Tuning a helical minibinder against a Bacteroidota response regulator

A tyrosine at the start of the target's last helix is the landmark of this site, offering both an aromatic ring and a backbone within reach of hydrogen bonds. Beside it lie a proline-containing loop and a helix carrying small hydrophobic residues, a lysine and two histidines. The target is a response regulator from Bacteroidota, possibly just one domain of it, and the binder has 76 residues. All structures and effects on binding here are computed predictions, not measurements.

Target sequence: MKPQIIKEFSILLVEDDSVANYLATHKLNHLGIENVSCVENGLDALTYIENNTCPDIIFLDINMPIMDGFEFLAEKEANNMCPDSKVVIVTSSLRPCDREKSNEFTSVVDFLEKPLSYPKIEDILLKISLNRVA

Starting binder: GFSKKEKILIEEFVDVLIDEINNGLDPEEVVKAFYKAVKNRKDEKLIKFVEKILKALEKGAPAEEIREAFDEFLAQ

That tyrosine is the target's Y118. The binder's first helix runs from target S92, over P115, to Y118 and H30, while its second helix covers target V19, Y22 and L23. Every replacement is in the binder, and each step is compared with the working design, the best one up to that point.

The first step is I18P/P27A/R41E, and the modelled interface deteriorates badly, leaving no reliable pose. Binder I18 and P27 have no steady target contact to begin with, but a proline inside the first helix could disrupt it. Binder R41, in a loop, forms a salt bridge with target D17, and glutamate would put like charges together. Either could contribute, and this step cannot separate them.

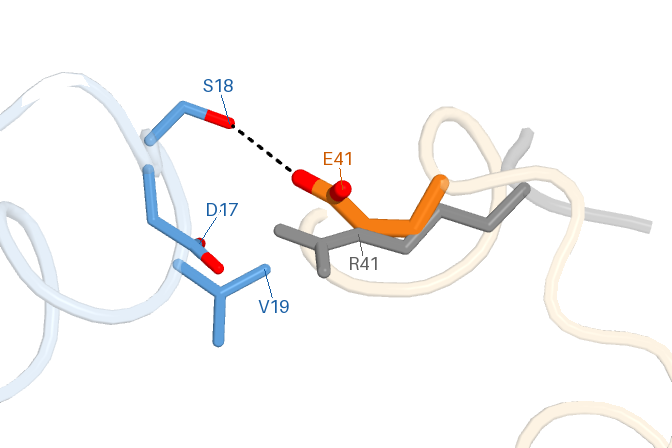
R41E near target D17, S18 and V19, with the old side chain in gray, the new one in orange and target residues in blue. These views use one predicted model apiece and draw its polar contacts as dashes; the text counts only contacts that most of the models share.

With L9V, the modelled interaction gets much weaker. Binder L9 reaches from the first helix to target V19 and A20, whereas the valine variant cannot be placed with confidence. Valine is shorter and less comfortable in a helix, so it probably fails to fill this hydrophobic spot.

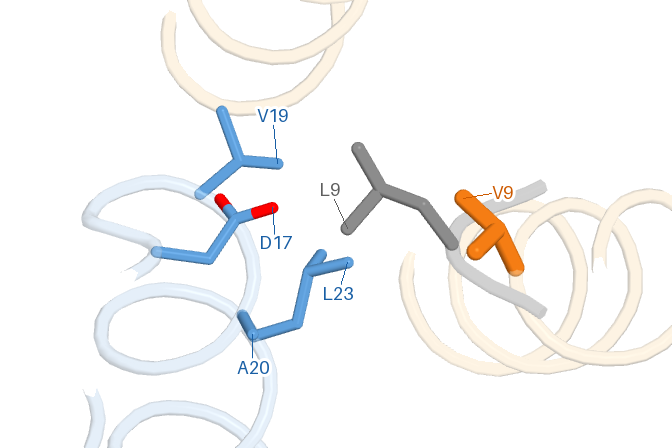
L9V beside target D17, V19, A20 and L23.

K4S/E29Y/V30Y is expected to hurt severely, and no dependable pose emerges. Originally, binder K4 hydrogen-bonds to the backbone of target S92, while on the second helix E29 grazes target Y22 and V30 rests against target H26. Two new aromatic rings may crowd that face, though none of the replacements is tested alone.

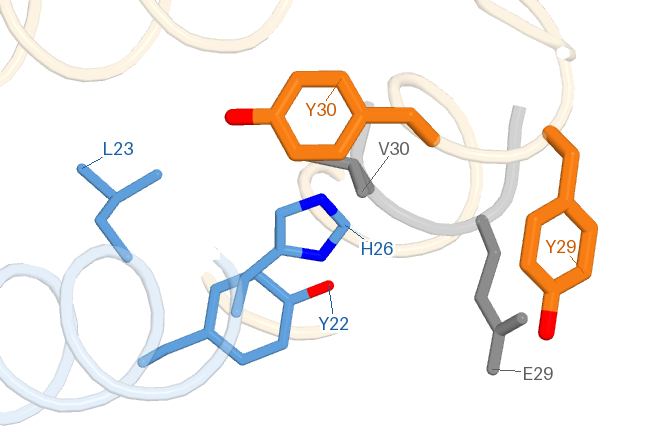
E29Y and V30Y near target Y22, L23 and H26.

K4L leaves the modelled interface about as good as before. Near the start of the binder's first helix, leucine trades the hydrogen bond to target S92 for simple packing against the same residue. That hydrogen bond appears dispensable.

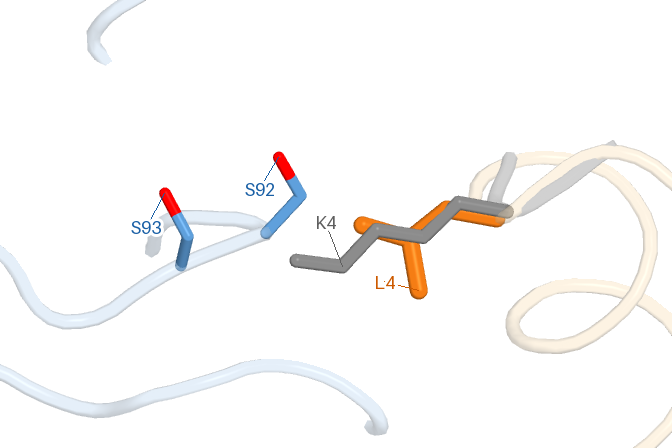
K4L next to target S92 and S93.

D15S makes the modelled interaction weaker. Binder D15, midway along the first helix, forms a salt bridge with target K27, hydrogen-bonds to the backbone of Y118 and nestles against S117 and Y118. Serine only brushes Y118, and binder D19 also loses its packing against target H30. A carboxylate suits a spot between a lysine and the start of a helix, and the small, neutral serine seems to offer nothing in its place.

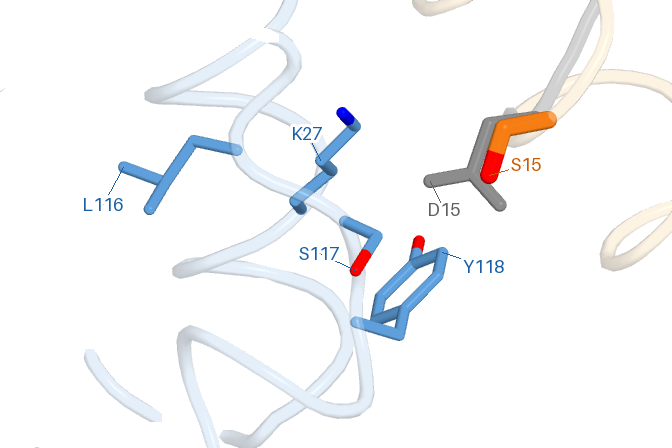
D15S among target K27, L116, S117 and Y118.

For K4R/E12K/N23R, the modelled interface deteriorates sharply and the pose becomes uncertain. In the working design, binder K4 bonds to target S92, N23 skims target H30, and E12 lies against target P115 while hydrogen-bonding to the backbone of L116. Reversing the charge at position 12, close to target K27 and K114, is a plausible cause, but the two arginines may share the blame.

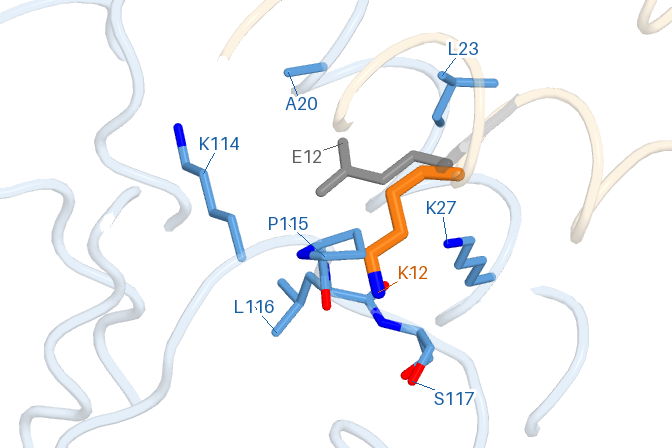
E12K, with the variant laid onto the earlier pose, near target K27, K114, P115 and L116.

A33R improves the modelled interface. Binder A33, on the second helix, sits against target Y22, yet the arginine makes only glancing contact with that ring. Meanwhile, binder A37 shifts its contact from target V19 to Y22. The second helix may be settling differently, but the contacts do not really explain the gain. A33R is carried into the working design.

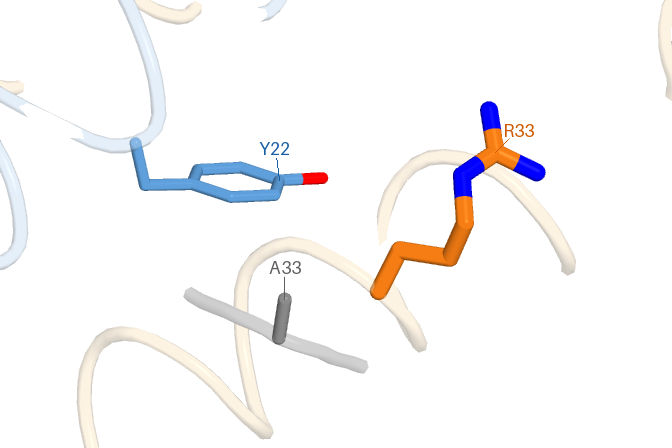
A33R beside target Y22.

I8E is expected to hurt a great deal. Binder I8, on the first helix, packs against target S92, K114 and P115. Glutamate still touches the first two and even adds a hydrogen bond to S92 and a salt bridge with K114, but it loses P115. The likely lesson is that new polar bonds do not repay the cost of putting a charge where a hydrophobic side chain covers the proline.

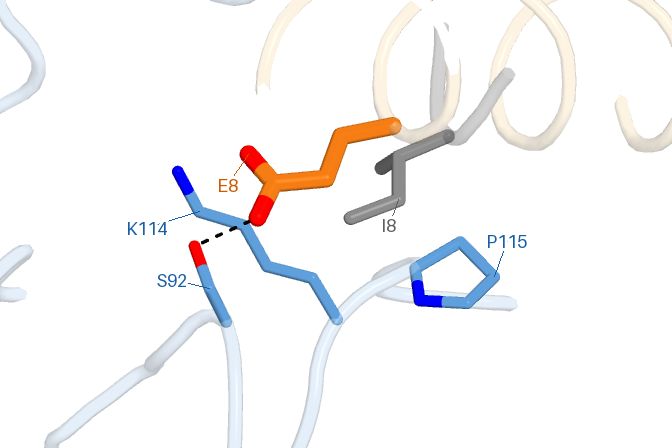
I8E against target S92, K114 and P115.

The modelled interaction gets weaker with V50G. Position 50 is in the binder's third helix and has no steady target contact as either residue. Elsewhere, binder F34 loses target L23, K5 loses packing against target D17 and E12 loses a hydrogen bond to target K27, although V16 and R33 gain some packing. Glycine may loosen the helical bundle that supports the binding face.

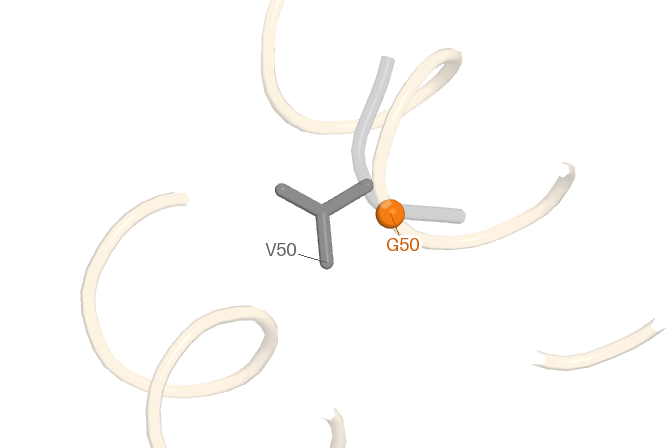
V50G, with no target residue close enough to be drawn.

D15F/D19F/E20S produces little net change in the modelled interface. Binder F15 gives up the aspartate's salt bridge and hydrogen bond but spreads over target P115, L116, S117 and Y118. F19 keeps the packing against target H30 and Y118 without the hydrogen bond to H30, and S20 loses the bond to target H26. Binder K4 and E12 gain salt bridges with target E113 and K27, respectively. Aromatic packing and these new pairs may offset the lost polar contacts, but the working design stays as it is.

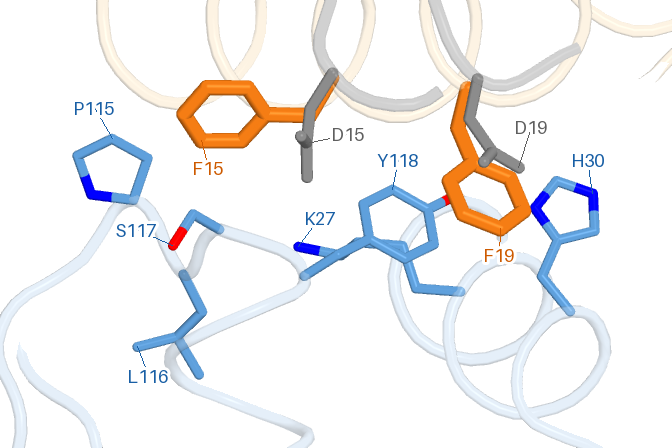
D15F and D19F near target K27, H30, P115, L116, S117 and Y118.

With D15E/D19E/E51R, the modelled interface deteriorates. Both longer acids keep their predecessors' main partners: target K27 and Y118 for binder E15, and target H30 and Y118 for E19. Position 51, in the third helix, has no steady contact before or after. Binder F13 loses target L23 and E12 loses its hydrogen bond to target K27, hinting at a shifted first helix, but the responsible replacement is unclear.

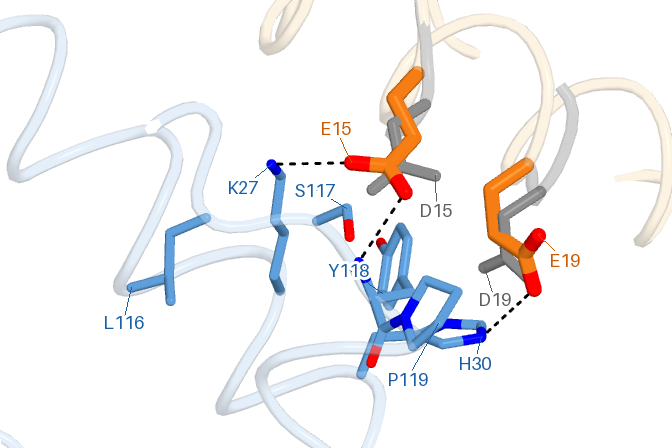
D15E and D19E near target K27, H30, S117 and Y118.

K4E/K5L/E20Q makes the modelled interaction far weaker. Binder E4 loses the contact with target S92, and L5 gives up the lysine's salt bridges with target D16 and D17. Q20 touches target H26 without the former hydrogen bond. Removing two positive charges and adding a negative one near an acidic loop is a reasonable explanation, although no single replacement is isolated.

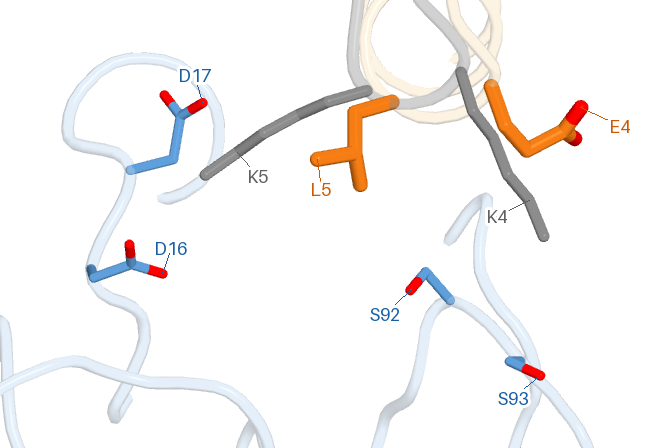
K4E and K5L near target D16, D17, S92 and S93.

V16I is expected to hurt. Binder V16, on the first helix, fits against target H26 and K27, and isoleucine keeps both while also reaching L23. On the second helix, binder V30 and R33 gain packing and A37 loses target Y22. The added contacts do not account for the decline, though the extra methyl group may disturb an already snug fit.

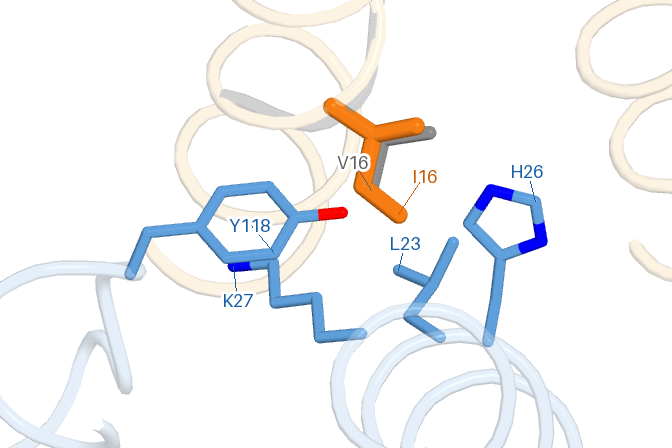
V16I among target L23, H26, K27 and Y118.

A37S weakens the modelled interaction. Binder A37 lies against target Y22, whereas serine sits against V19. Other contacts rearrange too, with binder F13 losing target L23 while V16 picks it up. A hydroxyl group is probably a poor match for this hydrophobic patch, and serine also favors helices less than alanine does.

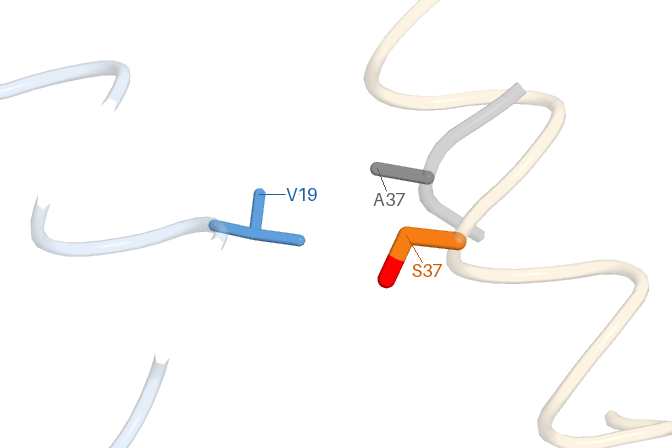
A37S near target V19, with the old binder laid onto the new pose.

D19E/N22K/R41A makes the modelled interaction stronger. Binder E19 retains the hydrogen bond to target H30 and the packing against H30 and Y118. Position 22, on the first helix, has no steady target contact as either residue. A41 gives up the arginine's salt bridge with target D17 and only grazes S18 and V19, while binder F34 gains contact with target Y22. That added packing may matter, but no one replacement can take the credit, especially as D19E also appeared in a losing combination. All three enter the working design.

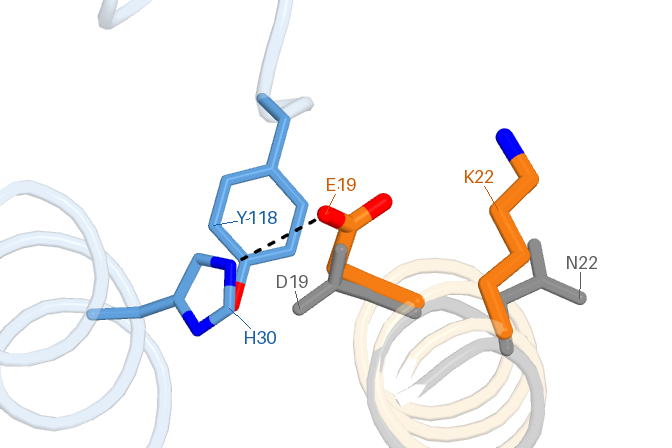
D19E and N22K near target H30 and Y118.

K4S/L9I/E20A is expected to make little difference. Binder S4 and A20 lose their hydrogen bonds to target S92 and H26, while I9 preserves the packing against target V19 and A20. In this combination isoleucine stands in for leucine where valine alone did not, suggesting that side-chain size matters at position 9. These replacements are not kept.

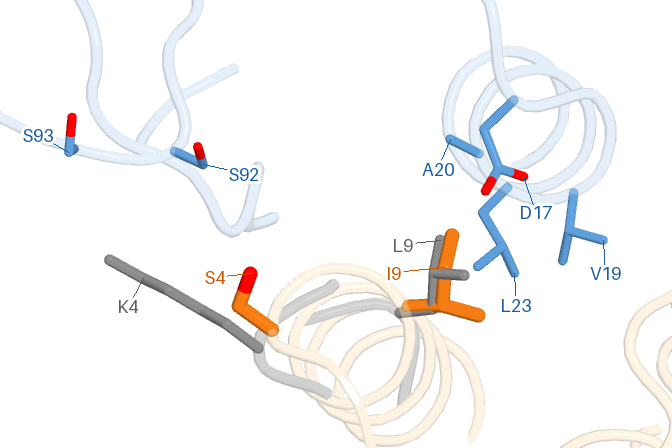
K4S and L9I near target V19, A20, L23, S92 and S93.

With E20D, the modelled interface improves. Binder position 20, late in the first helix, hydrogen-bonds to target H26 with either acid. The shorter aspartate may hold that bond with less flexibility or better geometry, although the unchanged contact cannot confirm this. E20D is kept.

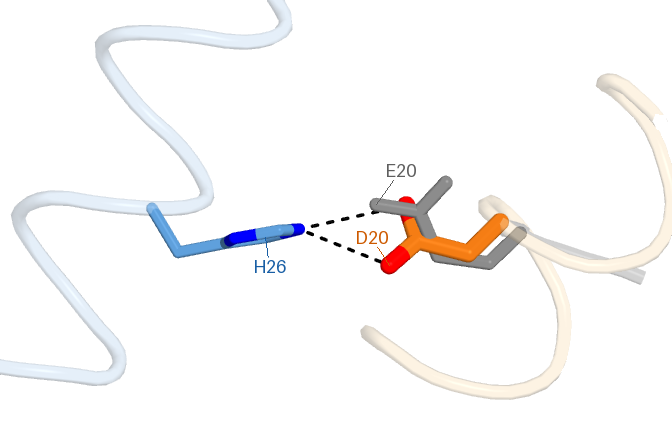
E20D beside target H26.

The best design overall therefore carries D19E/E20D/N22K/A33R/R41A. Its modelled interface is much better than the starting one and is predicted with confidence.

Final binder: GFSKKEKILIEEFVDVLIEDIKNGLDPEEVVKRFYKAVKNAKDEKLIKFVEKILKALEKGAPAEEIREAFDEFLAQ

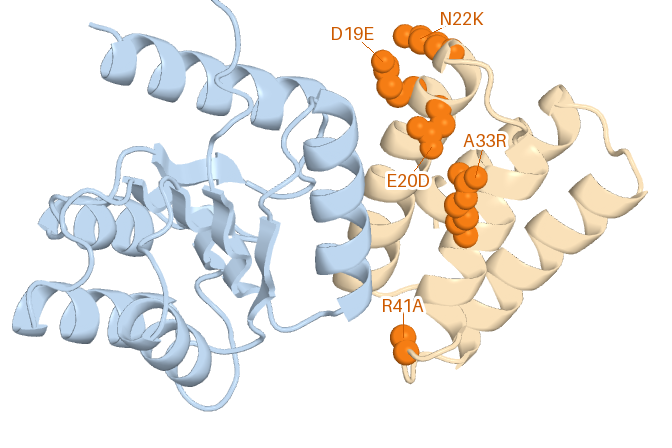
The final complex, with the target in pale blue, the binder in pale orange and the side chains that differ from the start as orange spheres.

For this target, the predictions favor a hydrophobic center presented by two helices. Binder position 8 wants a nonpolar side chain over target P115, and position 9 a leucine-sized one against target V19 and A20. Binder F13 and F34 cover target L23, with F34, A37 and V38 together covering V19 and Y22. Valine is preferred to isoleucine at binder position 16, alanine to serine at 37, and arginine to alanine at 33, the last for unclear reasons.

Around that center, the predictions favor matching charges: binder K5 toward target D17, E12 toward the backbone of target L116, and D15 between target K27 and Y118. Acids at binder positions 19 and 20 meet target H30 and H26, with aspartate preferred at 20. Phenylalanines at 15 and 19 are tolerated in one combination, and the polar contacts of binder K4 and R41 appear optional.

The clearest things to avoid are glutamate at binder position 8, valine at 9, serine at 15 and glycine at 50 in the supporting helix. On evidence from combined replacements only, the predictions also argue against proline inside the first helix, tyrosines at 29 and 30, a positive charge at 12, and acids facing the target's D16 and D17.